Side-chain substitutions in a minibinder designed against a PemK-family transcriptional regulator

The target, a PemK-family transcriptional regulator from Bacillota, was represented by this sequence: MIVEGNGFTIERGDIYLIELNGAAGEKIRQPVLVIQNDVGNRFCQSVIVVPLFPNLRLKHLLLGVMIKAGGGNGLATDHIALFTQIRTIDKSFFHRDNYLGQLDRMVMRRVDEAIKLSLGLSTVQRLQTKQQLSKKWRMLTNPEGKSPERRSI

The starting design was a 72-residue minibinder: QYDFSDEEIDEMMKKDLEWLLEILEEKGKDGEHKEKSKIIKEAAIESVKTDGEDLKDYLAKEGIDFYEFFSN

The two are predicted to dock like this:
């Protein structure tokens, strides 16, 4: 955690234990990982985060990233960062008293790739679309097909 | 949201595995990715079936970077 002149700063890779209201009005304490860049962390009213869940069955999800407790991250148990649940939280929820720690650099590399996949910035989706268009283009540009073709599927 | 039920997790895992298998089928049509796609497919099915080791860690031990594979 970097301290500015009158407090503290929020940094990308930080883990905070955020207190939220549940559906029934109860207080829920949710660890979150900061994924917003540090310019945004400094100047925006909100912080982009990913929630961390203690149910390790979530490790099987494509967009679930394991965060093992230790290494200065402040977690008492292993958690899964779930990148289908990216959200924003008002900056006022972040305090020195609810700072847990920071993720190490190697885990942040996995986080970065999971973000890209979650937000459609990987090439995998383009390959599927490109192949479908190429197949249709060949059919349209080679009309010498001998029989009428019915699409039954 | 904070309290995923076992049933919700089961459904999430099922849909996610179906999505992964579809991606791997497409990647496997490219000869460059065919063998890795098969390895990842088999490992993913076994991992979910047995509630086994984190797939990404298992693949890393086998020399396959899971996320790098999808960035290509």
């Amino acid at each position: 955690m970097i301290v500015e002149g009158n407090g503290f700063t929020i940094e990308r890779g930080d883990i905070y234990l955020i207190e939220l209201n549940g559906a029934a009005g109860e207080k829920i304490r949710q660890p979150v990982l900061v994924i917003q860049n540090d310019v945004g962390n400094r100047f925006c009213q909100s912080v982009i985060v990913v929630p961390l869940f203690p149910n390790l069955r979530l490790k099987h999800l494509l967009l679930g990233v394991m965060i093992k407790a230790g290494g200065g991250n402040g977690l008492a148990t292993d958690h899964i960062a779930l990148f289908t649940q990216i959200r924003t939280i008002d900056k006022s929820f972040f305090h020195r008293d609810n700072y847990l720690g920071q993720l190490d650099r190697m885990v942040m590399r996995r986080v970065d790739e999971a973000i890209k996949l979650s937000l459609g910035l990987s090439t995998v989706q383009r390959l599927q679309t490109k192949q479908q268009l190429s197949k249709k283009w060949r059919m349209l540009t080679n009309p010498e097909g001998k029989s009428p073709e019915r699409r039954s599927i | 949201q904070y309290d995923f039920s076992d049933e919700e997790i089961d459904e999430m895992m099922k849909k996610d595995l179906e999505w992964l298998l579809e991606i791997l089928e497409e990647k496997g049509k490219d000869g460059e990715h065919k063998e890795k796609s098969k390895i990842i497919k088999e490992a993913a099915i076994e991992s979910v079936k047995t509630d086994g080791e984190d797939l990404k860690d298992y693949l890393a031990k086998e020399g396959i970077d899971f996320y790098e594979f999808f960035s290509n």

The site centred on a target loop containing Leu61 and Leu62. It was preceded by a largely basic helical stretch, Arg57 to His60, and the site also took in Phe53 and Leu82 on strands and a mostly helical region from Arg110 to Val124. The binder met this surface mainly through its first and fourth helices and the residues leading into its third. Every structure and binding outcome described here came from computation, and none was measured. Each variant was built on the best design up to that point, termed the baseline, and all substitutions were in the binder.

The first variant combined D10E and E53V. Asp10, in helix 1, formed a salt bridge with target Arg57, while the loop residue Glu53 only grazed target Lys59. Binding was computed to be essentially unaltered, and the starting design remained the baseline. Glu10 kept the salt bridge and Val53 stayed peripheral. Binder Asp6 lost its own bridge to Arg57, which suggested that this second pairing was dispensable.

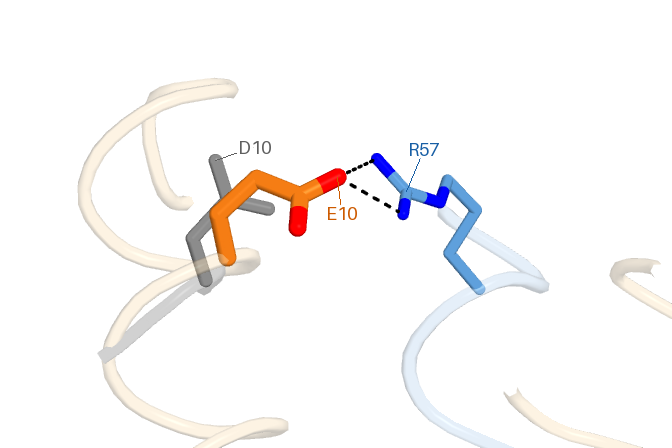
D10E beside target Arg57, with the old side chain in gray, the new one in orange and the target in blue. The close-ups each come from a single predicted structure, whose polar contacts are dashed; the description keeps to bonds found in a majority of the models.

S47Y and D51T replaced a helix 2 residue and a nearby loop residue, both hydrogen-bonded to target His60. No effect on affinity was expected, and the pair was not retained. Tyr47 barely reached His60, Thr51 had no stable contact, and the binder shifted on the target. The two hydrogen bonds apparently mattered little, although the shift could have masked a cost.

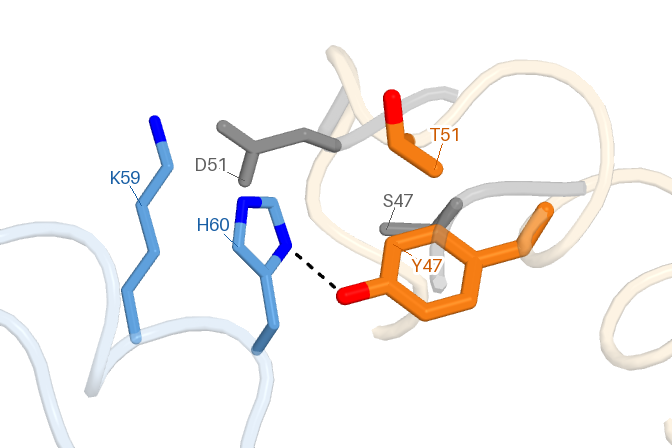
S47Y and D51T with target Lys59 and His60.

F70L altered a helix 4 phenylalanine that rested against target Val124. By the model's reckoning this variant was a stronger binder, and it became the baseline. Leu70 lightly touched target Leu62, Leu117, Ser122 and Val124. Binder Lys27 now met Val124, and binder Ser71 gained a hydrogen bond between its backbone and that of target Thr123. The smaller side chain may have let the end of the helix settle more closely.

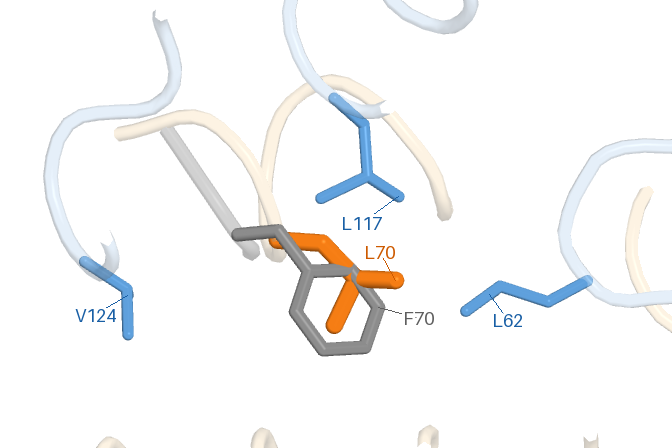
F70L among target Leu62, Leu117 and Val124.

K56Q changed a helix 3 lysine that hydrogen-bonded to the target backbone at Lys59, Leu61 and Gly64. The variant was predicted to bind worse than the baseline and was set aside. Gln56 lost those bonds and lay against target Arg110, which also gained a salt bridge from binder Asp54. A lysine ammonium group can donate hydrogen bonds to several converging carbonyls, and the shorter, neutral glutamine probably could not take its place.

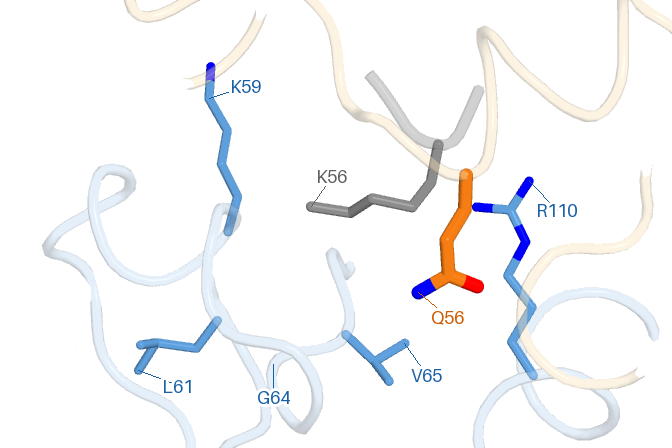
K56Q with target Lys59, Leu61, Gly64, Val65 and Arg110.

I9V shortened a helix 1 isoleucine lying against target Arg57 and Leu58. Binding was expected to stay level with the baseline, so Ile9 was kept. Valine reached the same two residues, suggesting that a slightly smaller branched hydrocarbon covered the patch adequately.

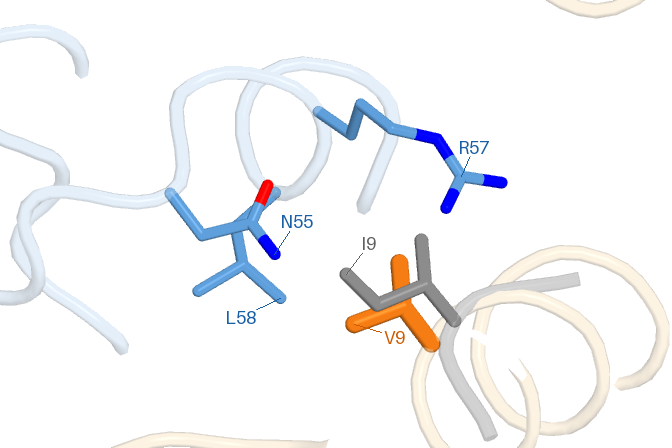
I9V near target Asn55, Arg57 and Leu58.

E26S and D54E were made together. Glu26, in helix 1, contacted target Gln128, and the loop residue Asp54 contacted target Lys59. The prediction was for poorer binding, and neither was carried forward. Ser26 had no stable partner, whereas Glu54 kept Lys59 and added a salt bridge to target Arg110. Among other losses, binder Lys56 gave up its hydrogen bond to the Lys59 backbone. Disturbing that lysine may have outweighed the new bridge, but the two substitutions were not separated.

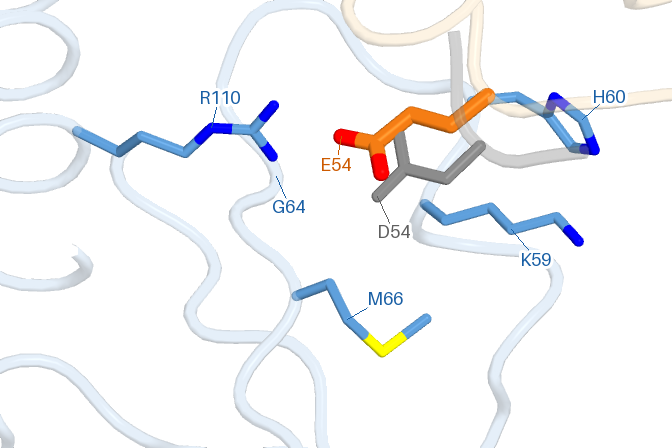
D54E with target Lys59, His60, Gly64, Met66 and Arg110.

F66L and S71N both lay in helix 4, where Phe66 contacted target Leu62 and Ser71 hydrogen-bonded to target Glu113 and Thr123. Tighter binding was computed for the pair, which became the baseline. Leu66 only brushed Leu62. Asn71 bonded to both the side chain and backbone of Glu113 and lay against target Leu117 and Ser122, while binder Leu70 settled onto Leu117. Closer seating of the helix end was a plausible cause, though neither substitution could be credited alone.

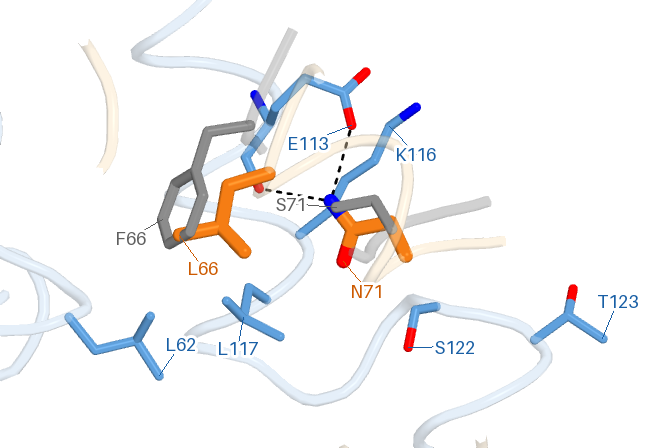
F66L and S71N with target Leu62, Glu113, Leu117, Ser122 and Thr123.

I9R put arginine in place of the isoleucine that contacted target Arg57 and Leu58. The modelled effect on affinity was detrimental, and the baseline stood. Arg9 still touched Arg57 but no longer Leu58, and binder Asp6 lost its salt bridge to Arg57. Repulsion between the neighbouring positive charges, together with reduced hydrophobic contact, was the likely explanation.

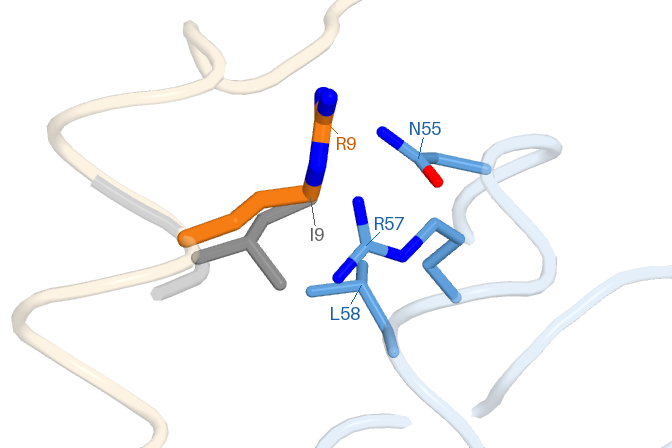
I9R near target Asn55, Arg57 and Leu58.

D16I replaced a helix 1 aspartate that lay against target Leu61 and Leu62 and hydrogen-bonded to the Leu62 backbone. The model rated this variant a weaker binder than the baseline, and it was dropped. Ile16 touched both leucines but could not form the hydrogen bond. Even among hydrophobic side chains the backbone remains polar, and covering it without supplying a partner probably carried a penalty.

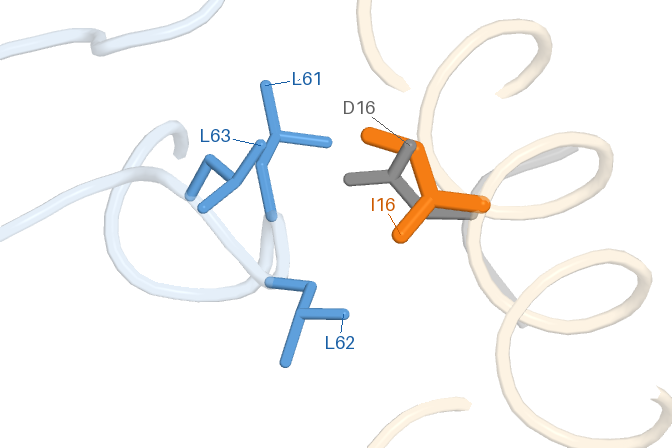
D16I beside target Leu61, Leu62 and Leu63.

Q1R changed the binder's N-terminal residue, which in this baseline only grazed target Gln30. The variant was predicted to bind about equally well and was not adopted. Arg1 hydrogen-bonded to Gln30 through its own backbone, so the new side chain appeared to add little.

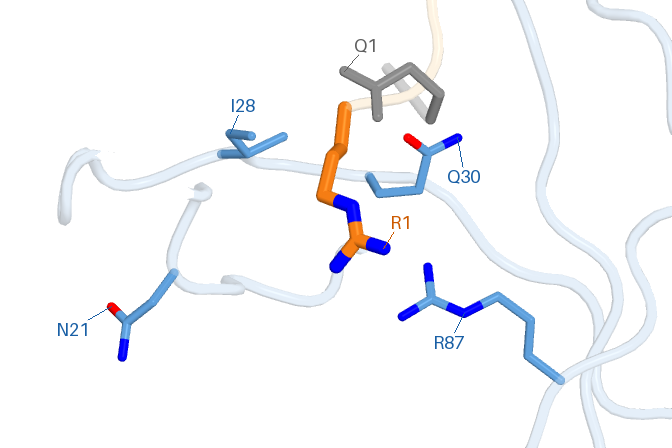
Q1R with target Asn21, Ile28, Gln30 and Arg87.

F4R altered a phenylalanine in the N-terminal loop that sat against target Phe53, Leu58 and Leu82. Binding was expected to remain level, and Phe4 was kept. Arg4 made only glancing contacts with target Phe53, Asn55, Leu58 and Gln85. The contacts did not explain why so much hydrophobic packing could be given up.

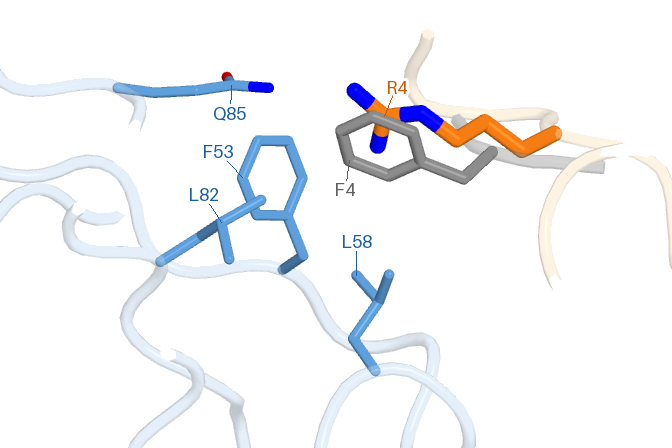
F4R among target Phe53, Leu58, Leu82 and Gln85.

Y2W was paired with K27M. The loop residue Tyr2 lightly touched target Ile28, Gln30 and Phe53, and Lys27 in helix 1 contacted target Val124. Predicted binding was comparable, leaving the baseline unchanged. Trp2 lay against Leu20, Gln30, Pro51 and Arg87 of the target, Met27 kept Val124, and binder Asp57 lost its salt bridge to target Arg110. Either gains and losses cancelled, or packing near the binder's N-terminus counted for little.

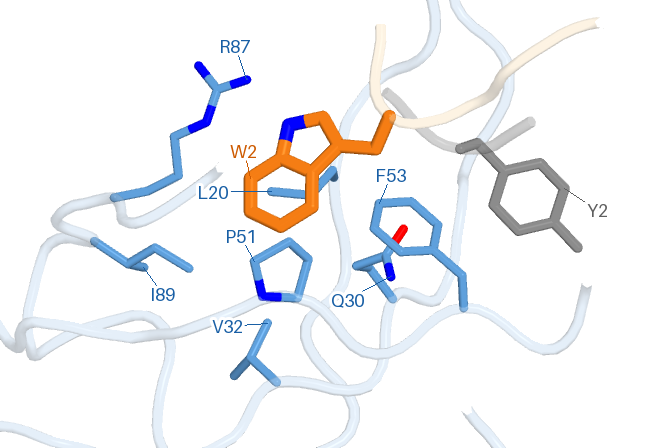
Y2W with target Leu20, Gln30, Pro51, Phe53 and Arg87.

W19L and D51N changed a helix 1 tryptophan resting on target Leu62 and Leu117 and the aspartate bonded to target His60. No effect on affinity was expected, and neither was kept. Both new residues lacked stable target contacts, implying that the original interactions were not essential.

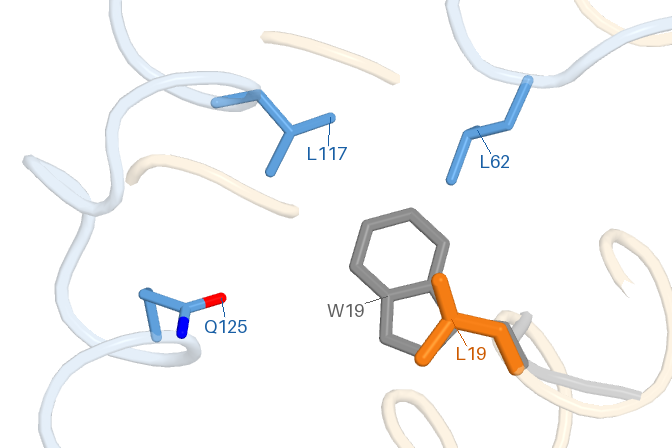
W19L near target Leu62, Leu117 and Gln125.

I9H was combined with Y67M. Ile9 contacted target Arg57 and Leu58, while Tyr67, in helix 4, hydrogen-bonded to the backbone of target Leu62 and nestled among target Leu62, Val65, Arg110, Glu113, Ala114 and Leu117. By the model's reckoning the variant was weaker than the baseline, and it was discarded. His9 kept both neighbours, but Met67 lost the hydrogen bond and retained only Leu62, Glu113 and Leu117, and the binder shifted. Loss of the tyrosine's ring and hydroxyl seemed the likelier cause, although a cost from His9 could not be excluded.

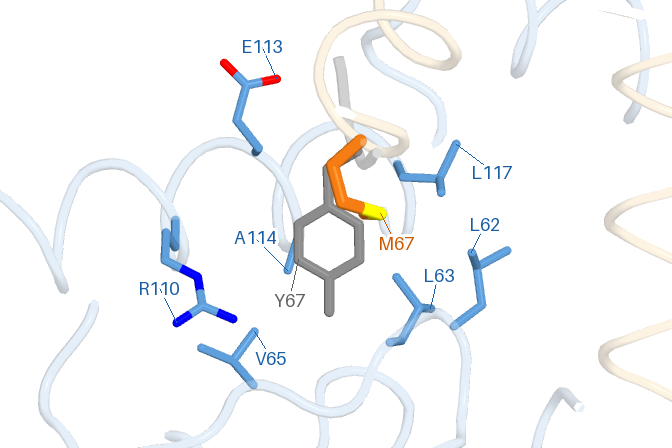
Y67M among target Leu62, Val65, Arg110, Glu113, Ala114 and Leu117.

N71L replaced the helix 4 asparagine that bonded to target Glu113 and contacted target Leu117 and Ser122. Against the baseline it was predicted to bind equally well, so Asn71 stayed. Leu71 lay against those residues and target Lys116, and its backbone bonded to that of target Thr123. These contacts may have compensated for the lost hydrogen bonds to Glu113.

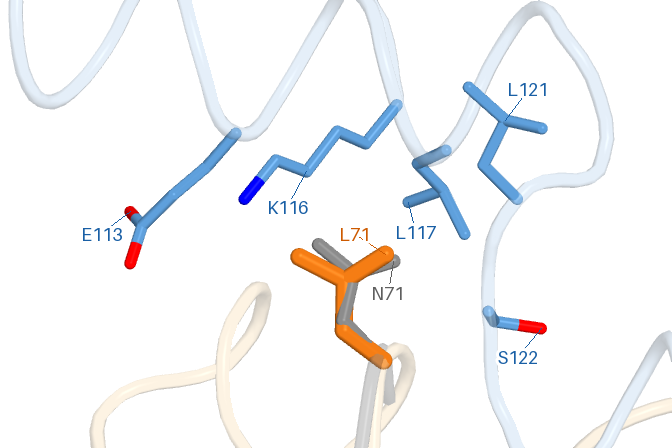
N71L with target Glu113, Lys116, Leu117, Leu121 and Ser122.

D51E lengthened the loop aspartate that hydrogen-bonded to target His60. Binding was expected to increase relative to the baseline, and the substitution was retained. Glu51 rested against His60 and formed a salt bridge with target Arg57. The backbone of binder Asp6 also bonded to Arg57, and binder Met13 gained contact with target Leu61. The extra methylene probably brought the charge within reach of the arginine. This fitted the level outcomes of the paired variants containing Thr51 or Asn51, which, like the aspartate, made no such bridge.

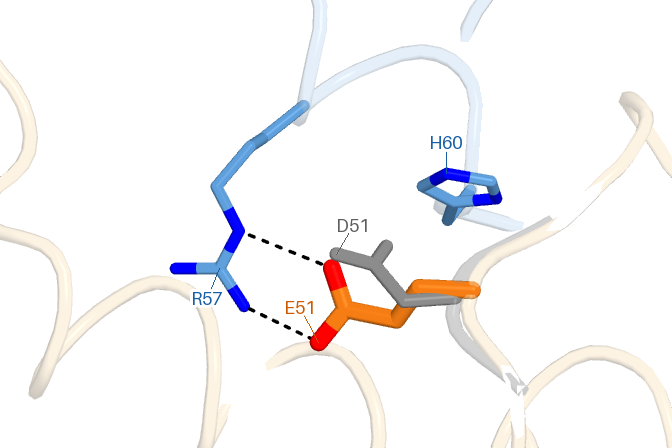
D51E beside target Arg57 and His60.

The best design overall carried D51E, F66L, F70L and S71N. It was predicted to bind far better than the starting design, and its interface was modelled with confidence. Its sequence was: QYDFSDEEIDEMMKKDLEWLLEILEEKGKDGEHKEKSKIIKEAAIESVKTEGEDLKDYLAKEGIDLYEFLNN

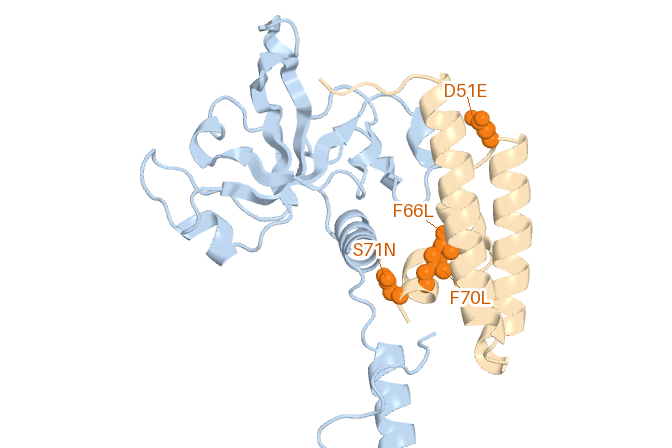
The final complex, with the target in pale blue, the binder in pale orange and the side chains that differ from the start as orange spheres.

Taken together, the predictions favoured a binder that satisfied the target backbone from Lys59 to Gly64. Lys56 and Asp16 of the binder did this with charged, hydrogen-bonding side chains, and each was supported by a single substitution. Tyr67 added a hydroxyl and broad aromatic packing, though its evidence came from a pair. Around target Arg57, the preference was for a long acidic side chain at binder position 51 and a branched aliphatic one, isoleucine or valine, at position 9. In helix 4, leucine was favoured over phenylalanine at position 70, and alongside Leu66 either asparagine or leucine served at position 71. Binder positions 1, 2, 4 and 19 tolerated the replacements tried. The predictions argued against placing a positive charge beside target Arg57, and against giving up hydrogen bonds to the target loop's backbone in exchange for a hydrophobic side chain or an extra salt bridge to target Arg110.